Reviewing a minibinder against HscB

A methionine sits midway along a helix of the co-chaperone HscB homolog from Chromobacterium violaceum, offering a flexible, oily side chain between a polar loop and a run of acidic residues. An 87-residue minibinder meets this site with its second and third helices. All structures and outcomes here reflect a computational model's view of the interface, and none comes from the bench.

Target sequence: MNHDFNQDFFSLFGLPRRFAIDAAGLDAAWRAAAAQVHPDRYAASSDADKRSALMLATRVNEGYQTLKSPLNRARYLLQLSGVDTQEENNTRMPADFLMAQMEWRESIDDARADVDALESLSRRLRGEVRDLQTELEAALDARADLDAAAVLVRKLRFMEKLDQEIGDAIESLLD

Starting binder: SSDDEDERDDIIFDILFREGIDRIRELLSENRGAAEFTLRRFERRKDFLRFLFNDSEHDEEERIERFNRLFRRFVEYNFERWLRLNA

Predicted structure:
């Protein structure tokens, strides 16, 4: 088996390099790639071939985990284009966005003892995440506007934290 | 080093946060209920406010000014919230 560790993850799975990909197609490509590197196929192979197969299996898993998540996929696309999303730079976010993040947390506190209210907040959050992902697809796939995409990745990171906080609040009520 | 900068940022943040507690008590001194409501929520936001404060790209003065803007809106938002809940 030829091992090319310099391929990007889209090439590894035979997918187009863009944000919008077929999730079922990714899953199928991942299963086919995993089968090609399965240890059973290398039981009689040289030690060098076994090591190469293990390294490829590791990369196949890394590729799948990266492309499966829309946020990680966008980060990876920007990385391939040499763009740093600067997700640790909070001052690049508009003040109104940051205040909205504070208001979300106040709403979670208001709902903290009420599972139905928390689930309503979760549904609203998922709607806003979908809207941001639609904008991200347009920025990356239609306009190639990498600066706009980086801002959207930063926004989605904040929304991911909110999703975790709502989930934690719901979990604490079910304990 | 970045470790020294992180420790300094944590110290500055802790000072700002402690001062924020005193400022809420002063600003809402005539309404103990609103002050207690706002203080409890301010304490819960400590980790998130620290996360927002930690930024290696901008100078210390800009980060302090940003904290103060967020603080004012936080107090206004929660005071208005308290009023609605107690109307």

Each round mutates the incumbent, the best design so far, and mutations carry forward only when their variant replaces it. Mutated residues always belong to the binder, and the partners they touch belong to the target.

Round 1 combines R41Y, H58N, Y77H and R81N. Arg41 pairs with target Glu106 and Asp110, His58 hydrogen-bonds to Thr91, Tyr77 lies across Met99, Glu103 and Glu106, and Arg81 pairs with Asp110. With these introduced, predicted affinity falls sharply. No reliable pose emerges; lost salt bridges may contribute, but no mutation is isolated.

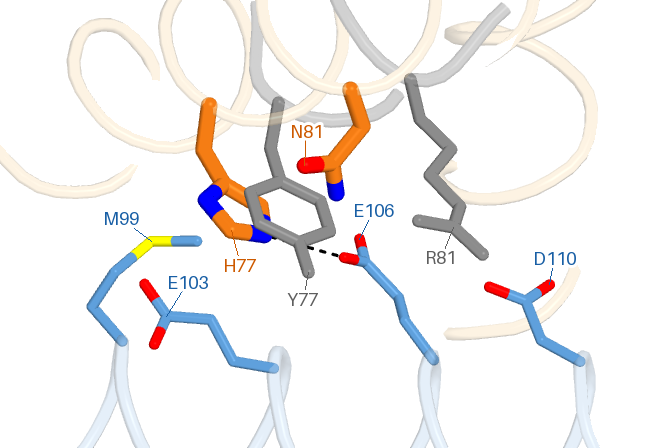
Y77H and R81N, old side chains gray and new ones orange, with target Met99, Glu103, Glu106 and Asp110 in blue. Throughout, dashed lines are the polar contacts of just the one model drawn; the text follows the consensus of the predictions, so the two can differ.

Round 2 tries L52Y, at a leucine resting against target Phe158. In the prediction, the binder badly underperforms the incumbent. Its placement becomes uncertain, perhaps because the larger, polar-tipped ring does not fit.

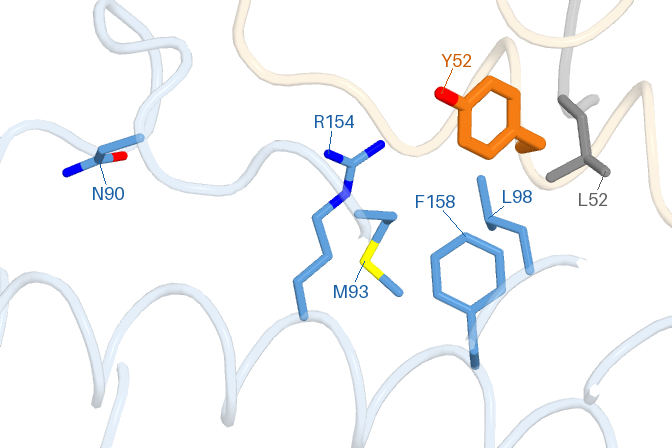
L52Y beside target Asn90, Leu98 and Phe158.

Round 3 makes F51Q, where the ring touches target Asn90 and Phe158. The variant is predicted to bind less strongly than the incumbent. Without a dependable pose, the contacts offer no explanation.

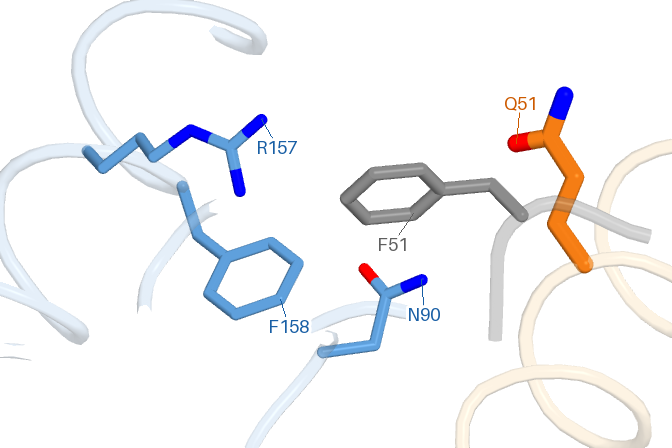
F51Q near target Asn90, Arg157 and Phe158.

In round 4, R45F replaces an arginine that touches target Met102 and Arg105 and pairs with Glu106 and Asp109. It yields a binder expected to grip about as firmly as the incumbent, which stays. The ring leans on Met102 and Glu106, possibly making up for the lost salt bridges.

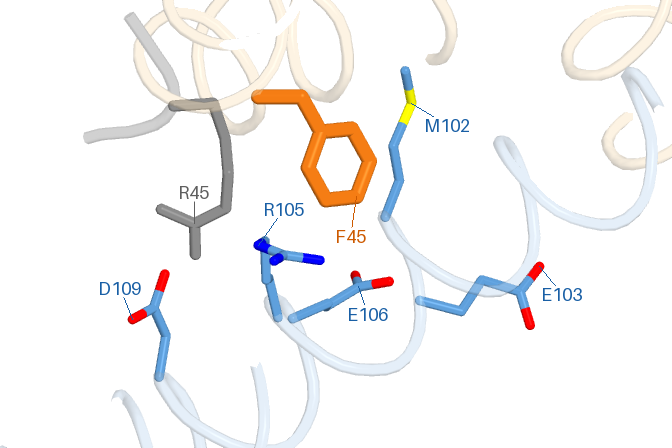
R45F with target Met102, Arg105, Glu106 and Asp109.

Round 5 brings F48W, R66L and F74Y. Phe48 touches target Gln101, Met102, Arg105 and Phe158, Arg66 hydrogen-bonds to the backbone of Asn90, Thr91 and Met93, and Phe74 meets Met102. Computed affinity increases greatly, making this the incumbent. Trp48 keeps the same partners, Leu66 contacts Thr91 and Leu98, and Tyr74 adds Met99 and a hydrogen bond to Glu106. Broader nonpolar burial may help, though credit belongs to the set.

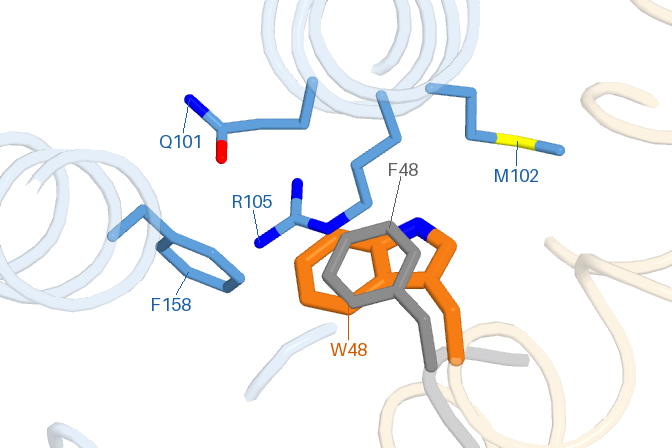
F48W among target Gln101, Met102, Arg105 and Phe158.

Round 6 tests W48F, F51E, D55L and Y77L. Trp48 and Phe51 share target Phe158, Asp55 grazes Glu88 through Asn90, and Tyr77 spans Met99, Glu103 and Glu106. With these in place, modelled affinity falls. The binder shifts, bringing Leu55 onto Leu98 and Phe158, while Phe48 loses Gln101 and Phe158, Glu51 has no lasting partner, and Leu77 retains only Glu106. The losses presumably outweigh the gain.

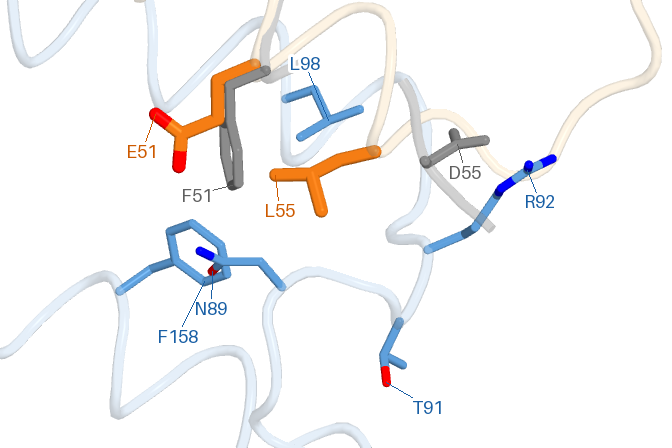
D55L and F51E near target Arg92, Leu98 and Phe158, with the old binder overlaid on the new pose.

Round 7 tries R45N, shortening the arginine that reaches target Met102, Arg105, Glu106 and Asp109. As modelled, the binder falls far short of the incumbent. Asn45 hydrogen-bonds to Arg105 and Glu106, but gives up both the salt bridges and Met102. That double loss may be what separates it from phenylalanine.

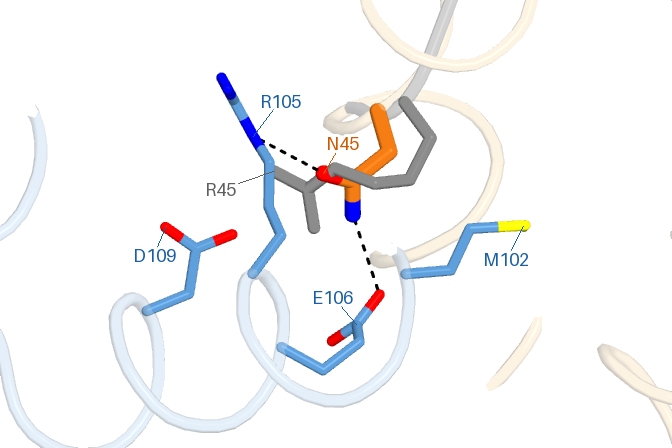
R45N with target Met102, Arg105, Glu106 and Asp109.

Round 8 makes F51E alone, at a ring now touching target Phe158 and Lys161. The variant is predicted to bind about as strongly as the incumbent and is not kept. A salt bridge to Lys161 may compensate for the ring, something neutral glutamine could not offer.

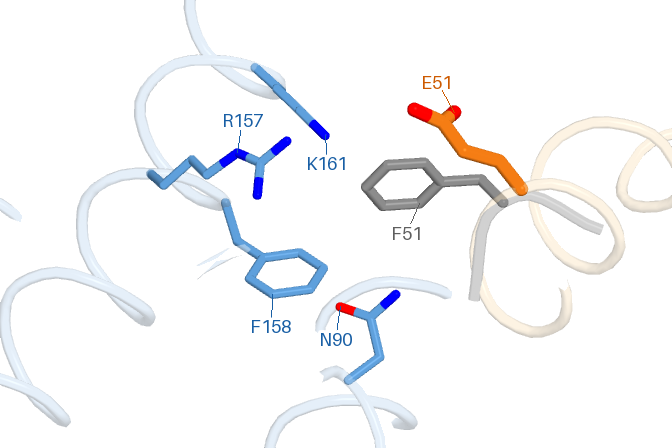
F51E beside target Phe158 and Lys161.

Round 9 combines I11E, L52I, E57D and Y77R. Ile11 has no regular partner, Leu52 touches target Asn90 and Phe158, Glu57 meets Asn89, and Tyr77 covers Met99, Glu103 and Glu106. The set yields a binder expected to grip less firmly. Ile52 reaches Leu98 and Asp57 meets Asn90, while Arg77 pairs with Glu103 but leaves Met99. Binder Arg45 and Leu49 also lose Met102, so poorer methionine coverage is a plausible cause.

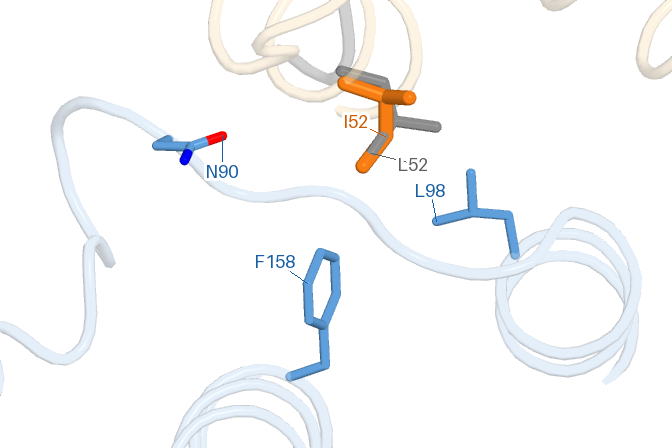
L52I near target Asn90, Leu98 and Phe158.

Round 10 brings W48F, D55L, L66F and Y74F. Trp48 and Tyr74 flank target Met102, Asp55 skims the loop around Asn89, and Leu66 touches Thr91 and Leu98. Predicted affinity increases slightly, and this becomes the incumbent. In a shifted pose, Leu55 nestles against Asn90, Leu98 and Phe158 and shares a backbone hydrogen bond with Met93. Phe66 covers Ala95, Leu98 and Met99, while Phe48 and Phe74 keep Met102. Added hydrophobic contact may narrowly outweigh what is lost.

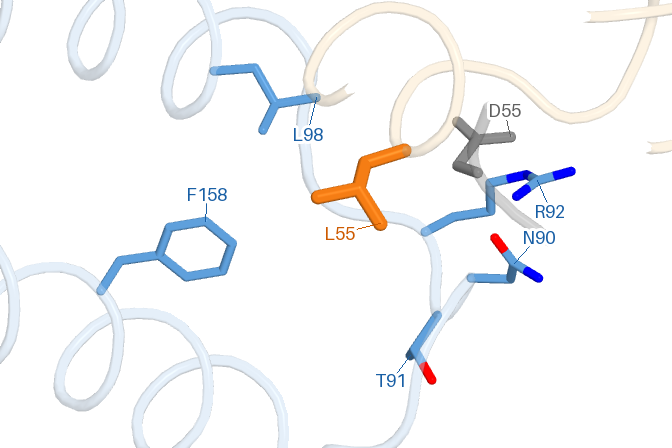
D55L near target Asn90, Leu98 and Phe158, with the old binder overlaid on the new pose.

Round 11 tests F48N, L55D and R63D. Phe48 lies against target Gln101, Met102 and Arg105, Leu55 against Leu98 and Phe158, and Arg63 near the like-charged Arg92. With these introduced, computed affinity drops steeply. No trustworthy pose remains, plausibly because two nonpolar contact residues turn polar together.

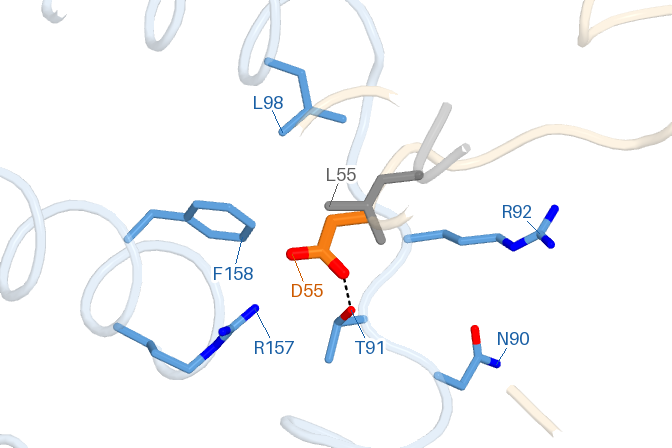
L55D with target Arg92, Leu98 and Phe158.

Round 12 tries L55W, enlarging the leucine between target Asn90, Leu98 and Phe158. The binder is predicted to underperform the incumbent by a wide margin. Trp55 keeps Phe158 but turns to Glu87, Arg154 and Arg157, abandoning Leu98 and the Met93 hydrogen bond. It is probably too large for the leucine's place.

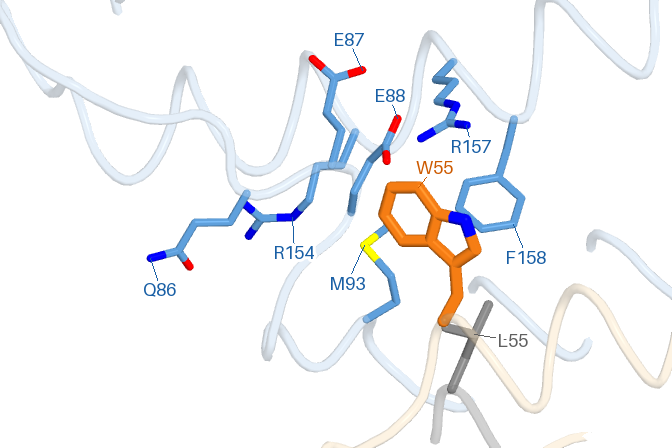
L55W among target Glu87, Met93, Arg154, Arg157 and Phe158.

Round 13 makes H58G, removing a loop side chain that rests on target Arg92. The variant is predicted to bind more strongly and becomes the incumbent. Gly58 only brushes Arg92, but binder Glu57 now settles against Arg92 and Met93. Glycine's backbone freedom may let the two loops fit more closely.

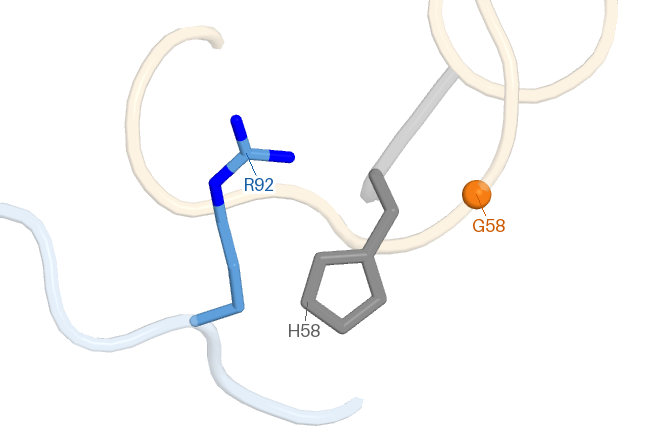
H58G beside target Arg92.

Round 14 combines L52I, L55E, E57D and Y77R. Leu52 touches target Leu98 and Met102, Leu55 meets Leu98 and Phe158, Glu57 lies along Arg92 and Met93, and Tyr77 now hydrogen-bonds to Ser107 and Asp110. Together they yield a looser modelled grip. Asp57 bonds to the Met93 backbone, Glu55 pairs with Arg154, and Arg77 with Glu103 and Glu106. These apparently cannot offset losses that include Met102 at position 52 and Leu98 at position 55.

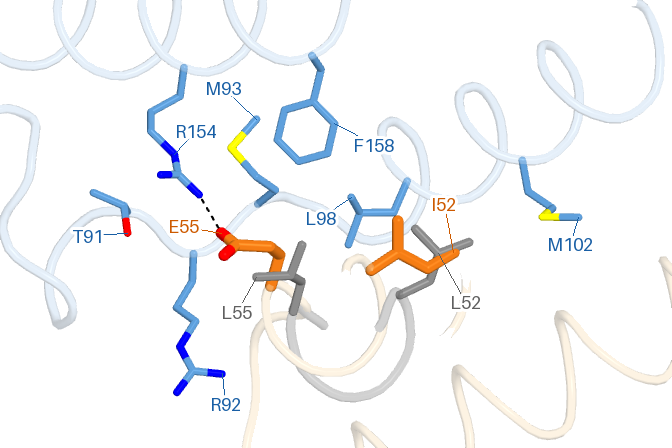
L55E and L52I with target Met93, Leu98, Met102, Arg154 and Phe158.

Round 15 brings L55E, R81K, W82F and L83R. Leu55 adjoins target Asn90, Leu98 and Phe158, Arg81 pairs with Asp109 and Asp110, and Trp82 and Leu83 have no consistent target partner. Expected affinity decreases greatly. Glu55 again finds Arg154, while Lys81 keeps only Asp110. Charge beside Leu98 and Phe158 may be costly, although positions 82 and 83 could affect the binder's own fold.

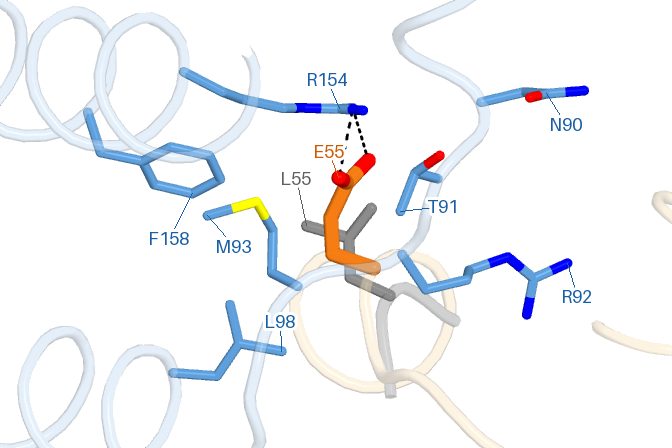
L55E near target Leu98, Arg154 and Phe158.

Round 16 tests I11E, R45E, R81K and A87R. Arg45 engages target Arg105 and Glu106, Arg81 holds Asp109 and Asp110, and Ile11 and Ala87 lack regular partners. With these introduced, predicted affinity slips slightly. Glu45 pairs with Arg105 and Lys81 retains both aspartates, which may limit the cost.

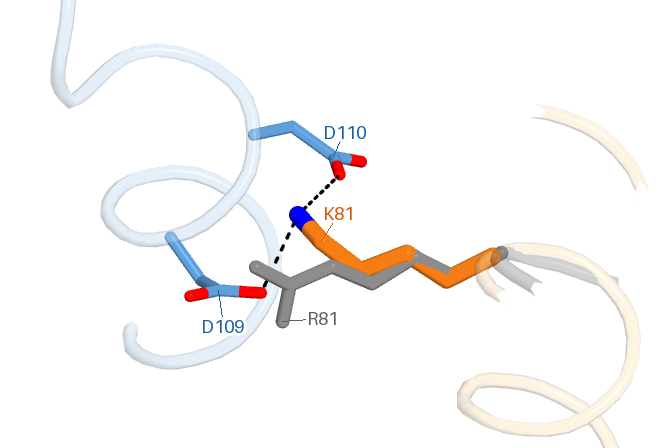
R81K beside target Asp109 and Asp110, with the old binder overlaid on the new pose.

Round 17 tries E57M, at the glutamate lying along target Arg92 and Met93. The binder is computed to perform like the incumbent, which stays. Met57 keeps both contacts and adds Pro94, suggesting that charge matters little here.

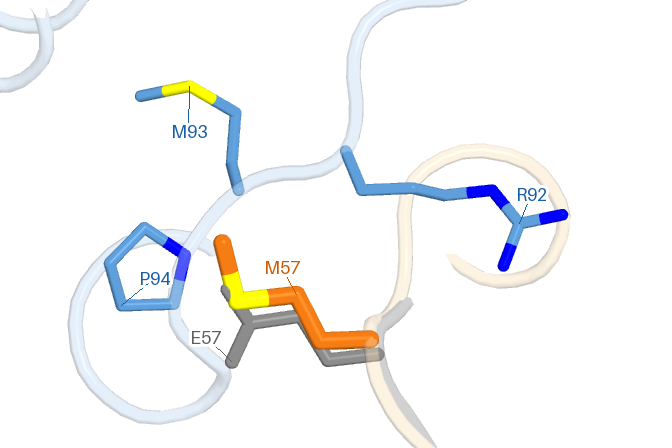
E57M with target Arg92, Met93 and Pro94.

Round 18 combines N54D, L55Y, S56E and R81Y. The backbones of Asn54 and Ser56 hydrogen-bond to target Arg92, Leu55 touches Leu98 and Phe158, and Arg81 pairs with Asp109 and Asp110. The variant is predicted to bind far less strongly. Its pose is unresolved; another bulky ring at position 55 is a suspect, but is not isolated.

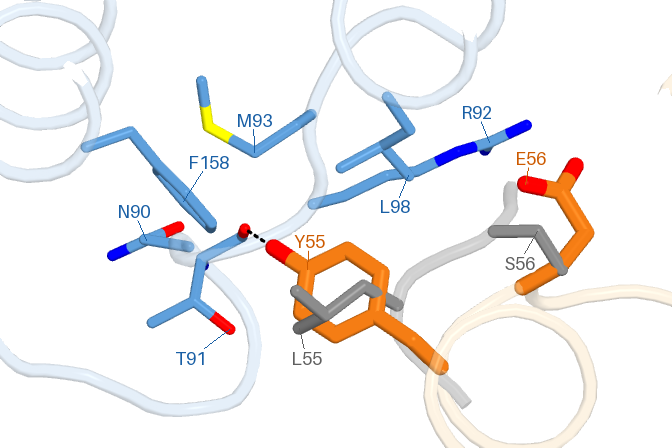
L55Y and S56E near target Arg92, Met93, Leu98 and Phe158.

Round 19 makes R84H, at an arginine paired with target Asp110. It yields a binder expected to grip about as firmly, and is not kept. His84 makes no lasting contact, but binder Arg41 picks up Asp110, possibly compensating.

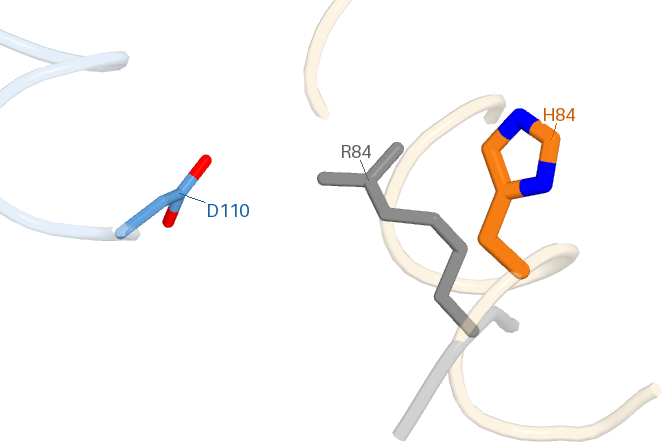
R84H beside target Asp110.

The best design overall comes from round 13. It differs from the start by D55L, H58G and R66F, has a confidently modelled interface, and is predicted to bind far more strongly.

Final binder: SSDDEDERDDIIFDILFREGIDRIRELLSENRGAAEFTLRRFERRKDFLRFLFNLSEGDEEERIEFFNRLFRRFVEYNFERWLRLNA

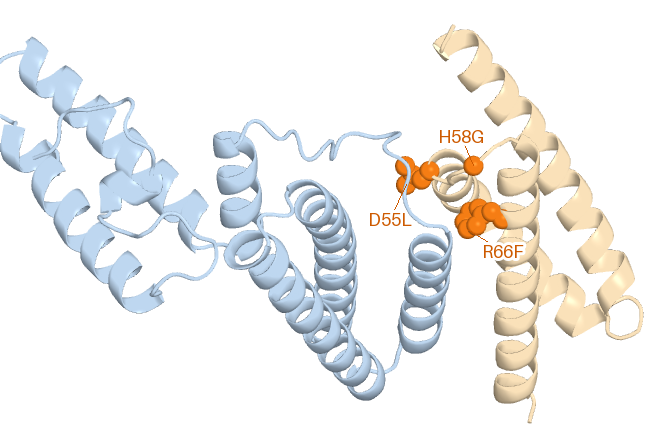
The final complex, target pale blue and binder pale orange, with side chains that differ from the start as orange spheres.

The predictions favor a binder that covers target Leu98, Met99, Met102 and Phe158 with nonpolar side chains. Binder Phe48, Leu52, Leu55, Phe66, Leu70 and Phe74 provide that cover, though the gains involving positions 55 and 66 come only in combinations. They also favor glycine at binder position 58, in the loop that follows target Arg92 and Met93. Binder Tyr77 and Arg81 suit the acidic stretch from target Glu106 to Asp110; every variant replacing either fares worse, always alongside other mutations.

On the binder, position 45 does best with arginine or phenylalanine, and glutamate at 51, methionine at 57 and histidine at 84 are tolerated. The predictions argue against tyrosine at 52, tryptophan at 55, asparagine at 45 and glutamine at 51, and, less directly, against tyrosine or an acidic side chain at 55.